The target is a protein from Arthrobacter that contains a three-helix bundle dimerization domain, and the sequence here may cover just one domain.

Target sequence: MTGEDEARALVAVINNLSERFPEMPRPDIESVVAEEHGNLNGGPVRDYVPLLVEHAAKKRLTKLAAEVRVSGGLSSVLARKQPAVDNP

The starting design is a 92-residue minibinder: SEEVIRQLYEFMMKHADSEELRRRAEYLYRKVQNAPTLSEKIDALLELAMAQEEINVDKLSDDEKREAERLKVRIKKVIRELMDEEDEEESQ

This is the structural model for those sequences.
């Protein structure tokens, strides 16, 4: 349908991921989704963008959530920001 | 849902107008079939579904355009179902 439909689908993606990762602050989930969405600007078929974003974001958040459990704190994991290619 | 994935592959092999697209579709279809995890299956299926959009729709009849749209709807549903299945496995 439209770009409004895409934006609404991305809000649903953020909501689903927030339920899946309750220990992750919503702004951090939103940041991951925005990055994955930005990687798709101008490229792929728009109909698959929400599915692509959700799948890619979930993989990243799964690794981040695992690091939070090991390190005992979400803020310490996100504060360590990985500046280069990170192999998720 | 495996039937829908096969129908997408067959549609692409029938209507691709380049050898590169046919070879890529065959590679991706085999990758879906041989994927060792749901995550990898979802990745491969998304790649295959996006490759469908490289089909030159100007060369399709009206019936073939309708078939392509139906396949897109059904494939998105299959992808969602696989993602939901993956989430259920990870929650257990």
């Amino acid at each position: 349908m439209t770009g409004e439909d895409e934006a609404r689908a991305l809000v649903a993606v953020i909501n689903n991921l927030s339920e899946r990762f309750p220990e992750m602050p919503r702004p951090d989930i939103e940041s991951v989704v925005a990055e994955e969405h930005g990687n798709l600007n101008g490229g792929p078929v728009r109909d698959y963008v929400p599915l692509l974003v959700e799948h890619a974001a979930k993989k990243r958040l799964t690794k981040l959530a695992a690091e939070v459990r090991v390190s005992g704190g979400l803020s310490s994991v996100l504060a360590r920001k990985q500046p280069a290619v990170d192999n998720p | 849902s495996e039937e829908v994935i096969r129908q997408l592959y067959e549609f692409m092999m029938k209507h691709a107008d380049s050898e590169e697209l046919r070879r890529r579709a065959e590679y991706l279809y085999r990758k879906v079939q041989n994927a060792p995890t749901l995550s990898e299956k979802i990745d491969a299926l998304l790649e295959l579904a996006m490759a469908q959009e490289e089909i030159n729709v100007d060369k399709l009849s009206d019936d073939e355009k309708r078939e392509a749209e139906r396949l897109k709807v059904r494939i998105k549903k299959v992808i969602r179902e696989l993602m939901d299945e993956e989430d259920e496995e990870e929650s257990q």

The target's site combines a loop carrying Val45, Asp47 and Tyr48 with helical residues including Arg20, Leu51, Leu52, Glu54, His55, Lys58 and Lys59. The binder meets it with helices 3 and 4, and each round makes substitutions in the running best. All structures and outcomes here come from computation, not from measurement.

## Round 1: position 90

Problem: Does tryptophan in place of Glu90 outperform the running best at binding?

Solution: No, they are predicted to perform alike. Late in helix 4, the glutamate forms salt bridges with the target's Arg20 and Lys58, while tryptophan lies against its Arg20 and Thr62. Packing may offset the lost charge pairs. Glu90 stays.

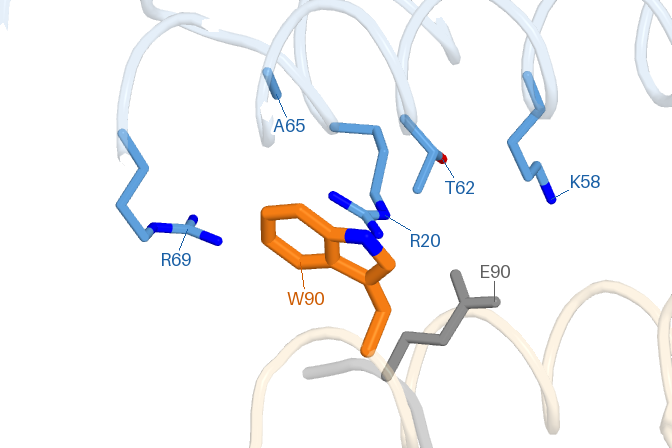
Tryptophan in place of Glu90 near the target's Arg20, Lys58 and Thr62, with the old side chain gray, the new one orange and target residues blue. These views use one predicted model apiece and draw its polar contacts as dashes; some don't hold up in repeat predictions, and the text doesn't count them.

## Round 2: position 87

Problem: How does asparagine in place of Asp87 affect recognition of the target?

Solution: Predicted recognition improves. This helix 4 position trades salt bridges with the target's Arg20 and Lys58 for hydrogen bonds to Arg20, one involving backbone. The binder's Ser91 also gains a hydrogen bond to that arginine. A neutral amide seems to suit this spot better than another charge, and Asn87 joins the running best.

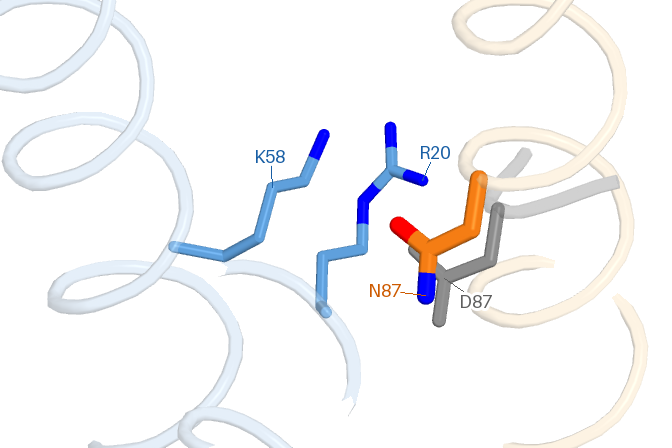
Asparagine in place of Asp87, with the target's Arg20 and Lys58.

## Round 3: position 80

Problem: What's the binding verdict on serine in place of Arg80?

Solution: Unfavorable: weaker predicted binding. Arginine reaches from helix 4 to form a salt bridge with the target's Glu54. Short, uncharged serine only grazes the target's Leu51, so the missing bridge is the likely cost.

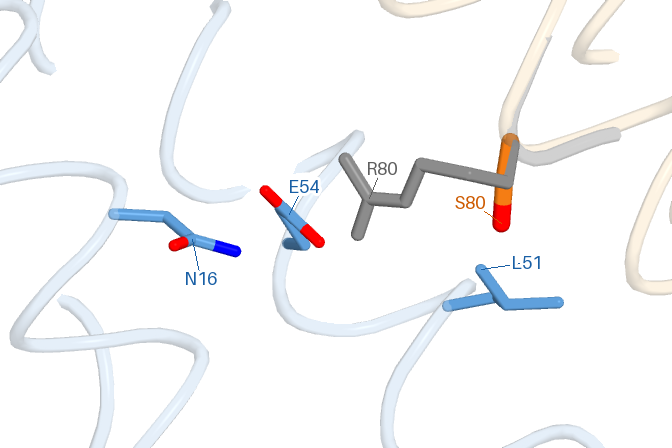
Serine in place of Arg80, with the target's Leu51 and Glu54.

## Round 4: positions 49, 50 and 79

Problem: Do serine in place of Ala49, phenylalanine in place of Met50 and valine in place of Ile79 compromise recognition?

Solution: Yes, predicted recognition is compromised. On helix 3, position 49 still touches the target's Tyr48, and position 50 its Val45, Tyr48 and Leu52. On helix 4, position 79 keeps the target's Leu51. The binder's Gln52 even adds a hydrogen bond to Tyr48, so the contacts don't explain the decline.

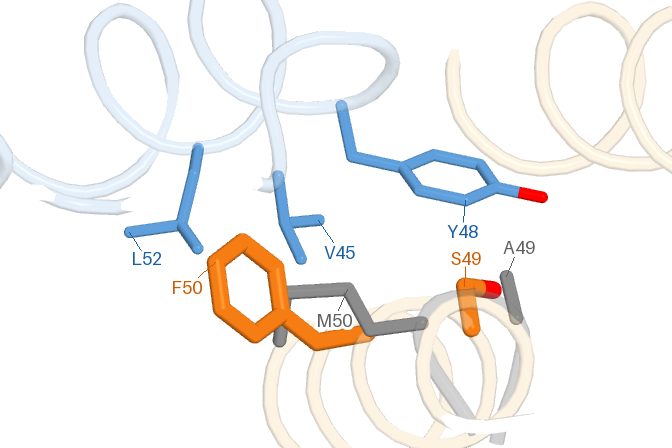
Phenylalanine in place of Met50 and serine in place of Ala49, with the target's Val45, Tyr48 and Leu52.

## Round 5: position 87

Problem: Should I expect glutamine in place of Asn87 to leave binding intact, or change it?

Solution: Expect a change for the worse. Glutamine still rests against the target's Arg20 but loses both hydrogen bonds. One extra methylene probably puts the amide out of position.

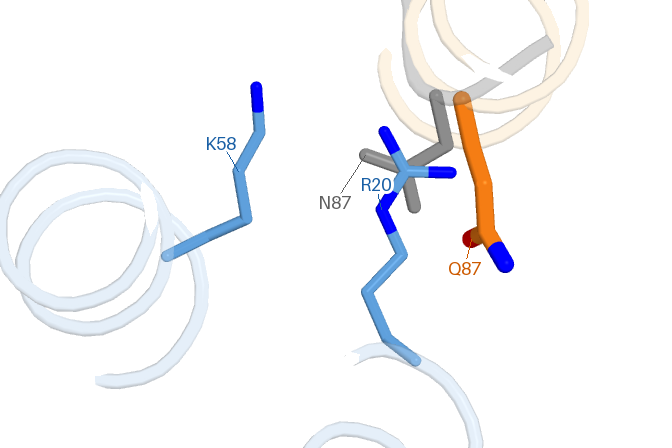
Glutamine in place of Asn87, with the target's Arg20 and Lys58.

## Round 6: positions 50, 72 and 90

Problem: Do isoleucine in place of Met50 and histidines in place of Lys72 and Glu90 improve on the running best?

Solution: No, predicted binding declines. Position 50 swaps the target's Val45 for its Pro44. The helix 4 histidines hydrogen-bond to the target's Tyr48 and Arg20, giving up salt bridges to its Asp47, Arg20 and Lys58. The binder's Asn87 and Ser91 each lose a hydrogen bond too. These polar losses may matter, though no substitution is isolated.

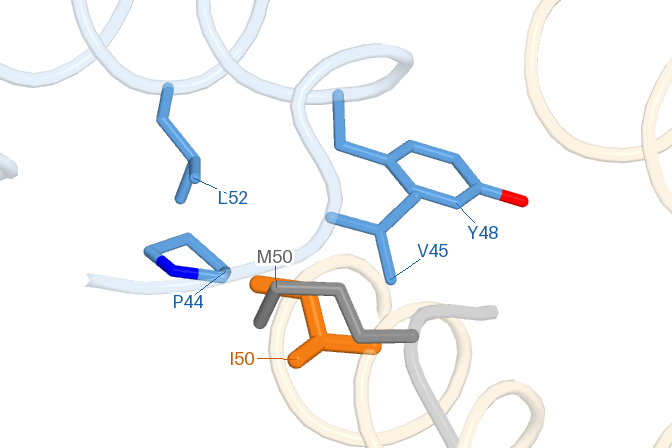
Isoleucine in place of Met50, with the target's Pro44, Val45, Tyr48 and Leu52.

## Round 7: positions 53, 76 and 89

Problem: Does a variant with histidine in place of Glu53, arginine in place of Lys76 and leucine in place of Glu89 outperform the running best?

Solution: Yes, it is predicted to. On helix 3, histidine removes a negative charge beside the target's Asp47 and rests against that residue and Val45. On helix 4, Arg76 adds a salt bridge to Asp47, while position 89 makes no lasting contact before or after. Better charge matching is a plausible explanation, but the credit belongs to the set. All three carry forward.

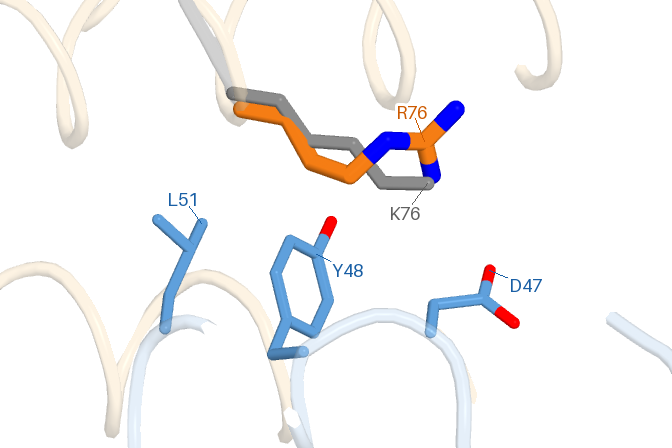
Arginine in place of Lys76, with the target's Asp47, Tyr48 and Leu51.

## Round 8: position 76

Problem: What does lysine in place of Arg76 do to recognition?

Solution: Predicted recognition looks essentially the same. Lysine still lies against the target's Tyr48 and Leu51, although the salt bridges from binder positions 72 and 76 to Asp47 disappear. This suggests that the previous gain owes more to its other substitutions. Arg76 stays.

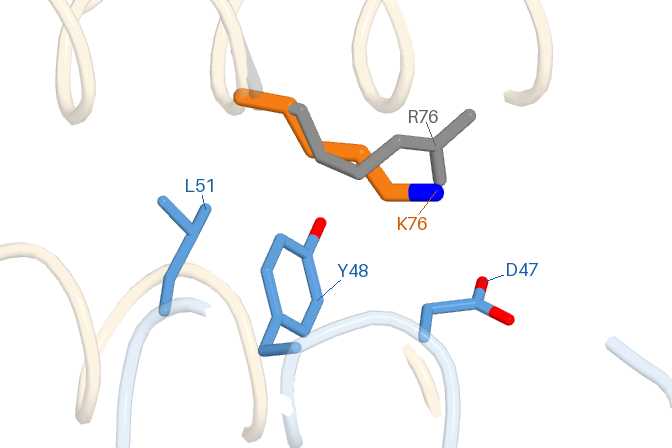
Lysine in place of Arg76, with the target's Asp47, Tyr48 and Leu51.

## Round 9: position 46

Problem: What's the verdict on arginine in place of Leu46?

Solution: Unfavorable: much weaker predicted binding. Leucine on helix 3 nestles against the target's Tyr48 and Leu52, and arginine keeps only Leu52. The binder's Ser39, Arg76 and Ser91 also lose polar contacts. A charge in this hydrophobic patch probably unsettles the wider interface.

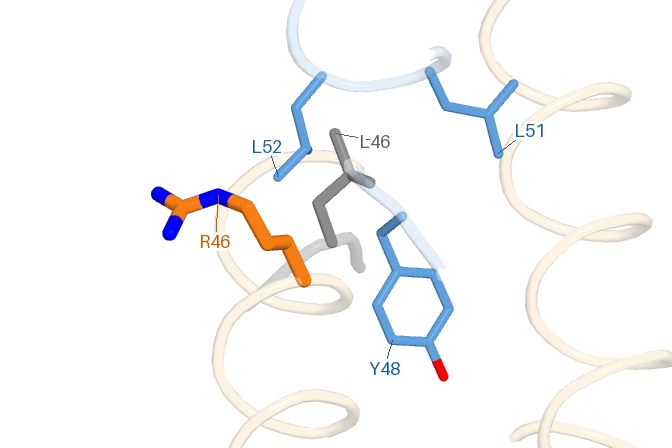
Arginine in place of Leu46, with the target's Tyr48, Leu51 and Leu52.

## Round 10: positions 39, 42 and 75

Problem: Do methionine in place of Ser39, valine in place of Ile42 and leucine in place of Ile75 compromise recognition?

Solution: Yes, in the prediction they do. On helix 3, methionine trades a backbone hydrogen bond to the target's His55 for packing against His55 and Lys59, while valine keeps touching His55. On helix 4, Leu75 closes in on the target's Tyr48, which the binder's Leu46 releases. Either loss could contribute.

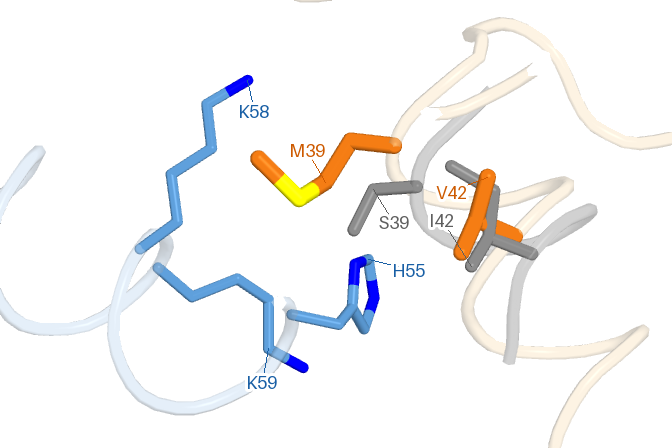
Methionine in place of Ser39 and valine in place of Ile42, with the target's His55 and Lys59.

## Round 11: position 80

Problem: Should I expect tyrosine in place of Arg80 to leave binding intact?

Solution: No, expect it to become much worse. The ring settles against the target's Leu51, but the Glu54 salt bridge vanishes, as do those from the binder's Lys72 and Arg76 to Asp47. Added packing apparently cannot repay those losses.

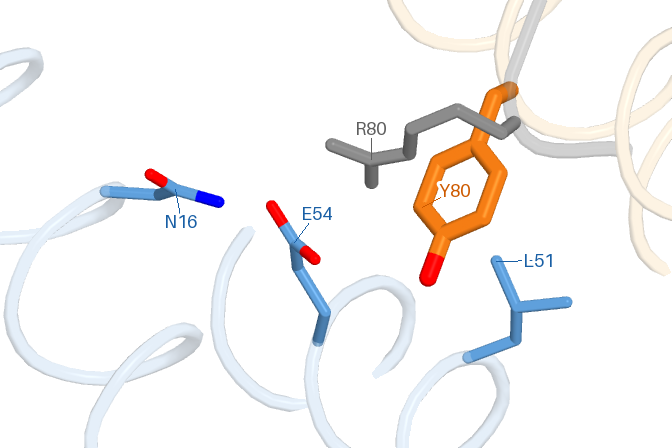
Tyrosine in place of Arg80, with the target's Leu51 and Glu54.

## Round 12: positions 42, 46 and 87

Problem: Is binding improved with valine in place of Ile42, methionine in place of Leu46 and serine in place of Asn87?

Solution: No, predicted binding declines. Valine retains the target's His55, while methionine leaves its Tyr48 for Leu51 and His55, keeping Leu52. Serine hardly reaches the target's Arg20, and the hydrogen bonds from binder positions 87 and 91 disappear. That echoes round 5, though any of the three may contribute.

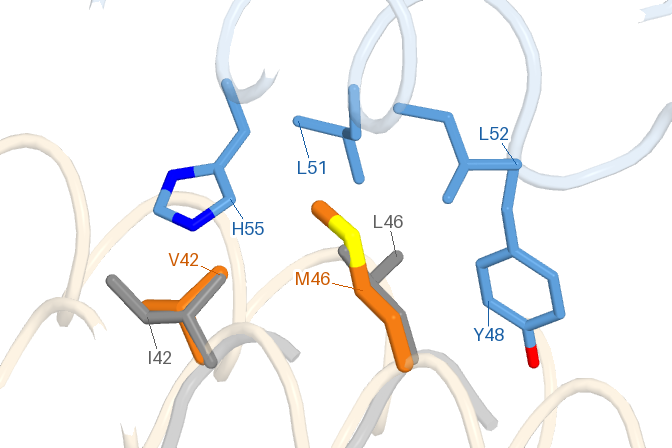
Methionine in place of Leu46 and valine in place of Ile42, with the target's Tyr48, Leu51, Leu52 and His55.

## Round 13: position 75

Problem: Does phenylalanine in place of Ile75 outperform the running best?

Solution: No, it is predicted to underperform badly. Both side chains merely brush the target's Tyr48, but the binder's Leu46 shifts from Tyr48 to His55, as in round 10. The ring may disturb the binder's own packing; the contacts alone hardly explain so large a drop.

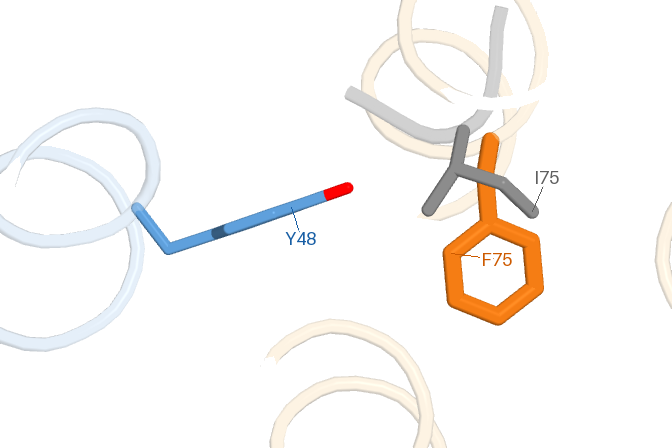
Phenylalanine in place of Ile75, with the target's Tyr48.

## Round 14: position 49

Problem: How does lysine in place of Ala49 affect recognition?

Solution: Predicted recognition suffers greatly. Both residues touch the target's Tyr48, so the contacts offer no explanation. Perhaps a long, charged side chain fits poorly where alanine lets helix 3 approach the ring closely.

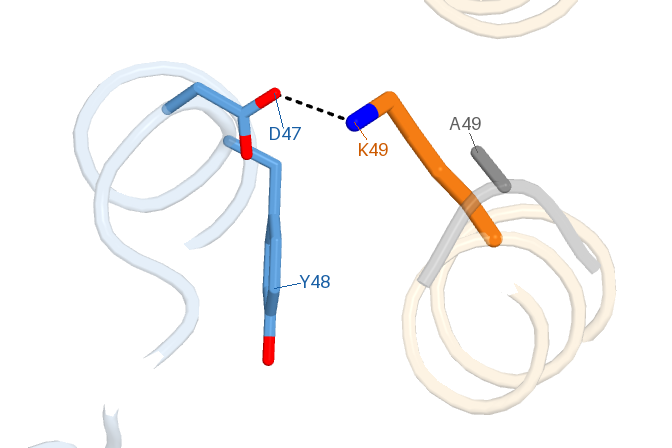
Lysine in place of Ala49, with the target's Asp47 and Tyr48.

## Round 15: position 80

Problem: What's the verdict on tryptophan in place of Arg80?

Solution: Unfavorable: weaker predicted binding. Tryptophan leans on the target's Leu51 instead of pairing with its Glu54, and the binder's Lys72 loses its bridge to Asp47. Small and large neutral replacements both fall short, suggesting that the charge matters.

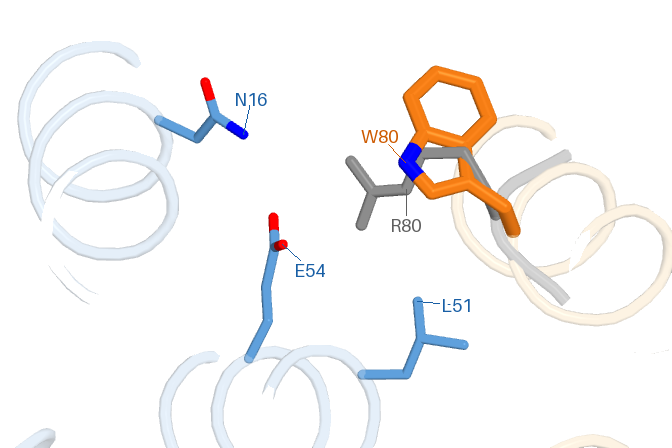
Tryptophan in place of Arg80, with the target's Leu51 and Glu54.

## Round 16: positions 39, 49 and 91

Problem: Do glutamine in place of Ser39, tyrosine in place of Ala49 and threonine in place of Ser91 compromise recognition?

Solution: Yes, modelled recognition is compromised. Glutamine exchanges the hydrogen bond to the target's His55 for contact with its Lys59, and threonine loses the bond to its Arg20. Tyrosine still touches the target's Tyr48, but the binder's Leu46 and Arg76 no longer do. Crowding and lost hydrogen bonds are both possible causes.

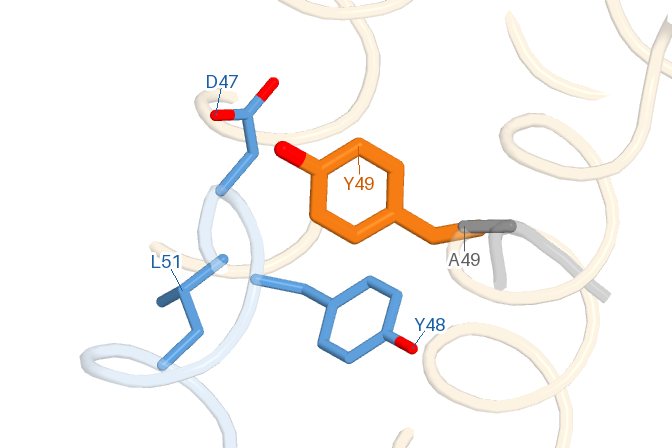
Tyrosine in place of Ala49, with the target's Asp47, Tyr48 and Leu51.

## What the target wants

The best design overall comes from round 7, carrying His53, Arg76, Asn87 and Leu89. Its modelled interface is confident, and it is predicted to bind far better than the starting design.

Final sequence: SEEVIRQLYEFMMKHADSEELRRRAEYLYRKVQNAPTLSEKIDALLELAMAQHEINVDKLSDDEKREAERLKVRIRKVIRELMDEENELESQ

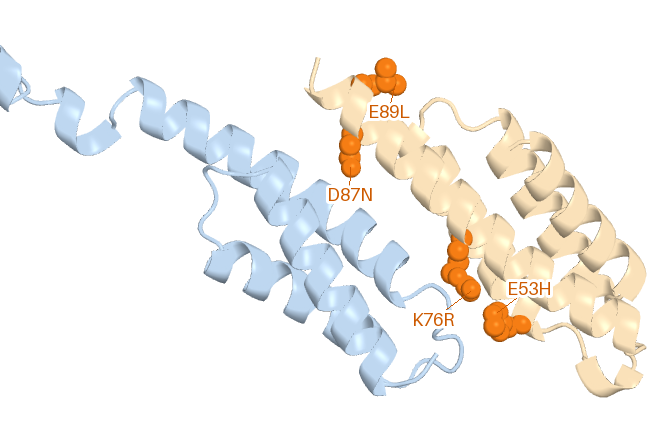
The final complex, with the target pale blue, the binder pale orange and side chains that differ from the start as orange spheres.

The predictions favor a hydrophobic center, with the binder's Ile42, Leu46, Ala49, Met50, Ile79 and Met83 covering the target's Tyr48, Leu51, Leu52 and His55. They argue against positive charge at 46 or 49, and against an aromatic ring at 75.

Around that center, they favor Arg80 facing the target's Glu54, and asparagine at 87, over aspartate or glutamine, facing its Arg20. Near the target's Asp47, position 76 accepts lysine or arginine, and avoiding an acid at 53 probably helps. The binder's Ser39 and Ser91 supply hydrogen bonds, and its Asp43, Lys72 and Glu86 supply salt bridges, though none is tested alone. Position 90 tolerates tryptophan, but at 80 the predictions favor keeping the charge pair over adding bulk.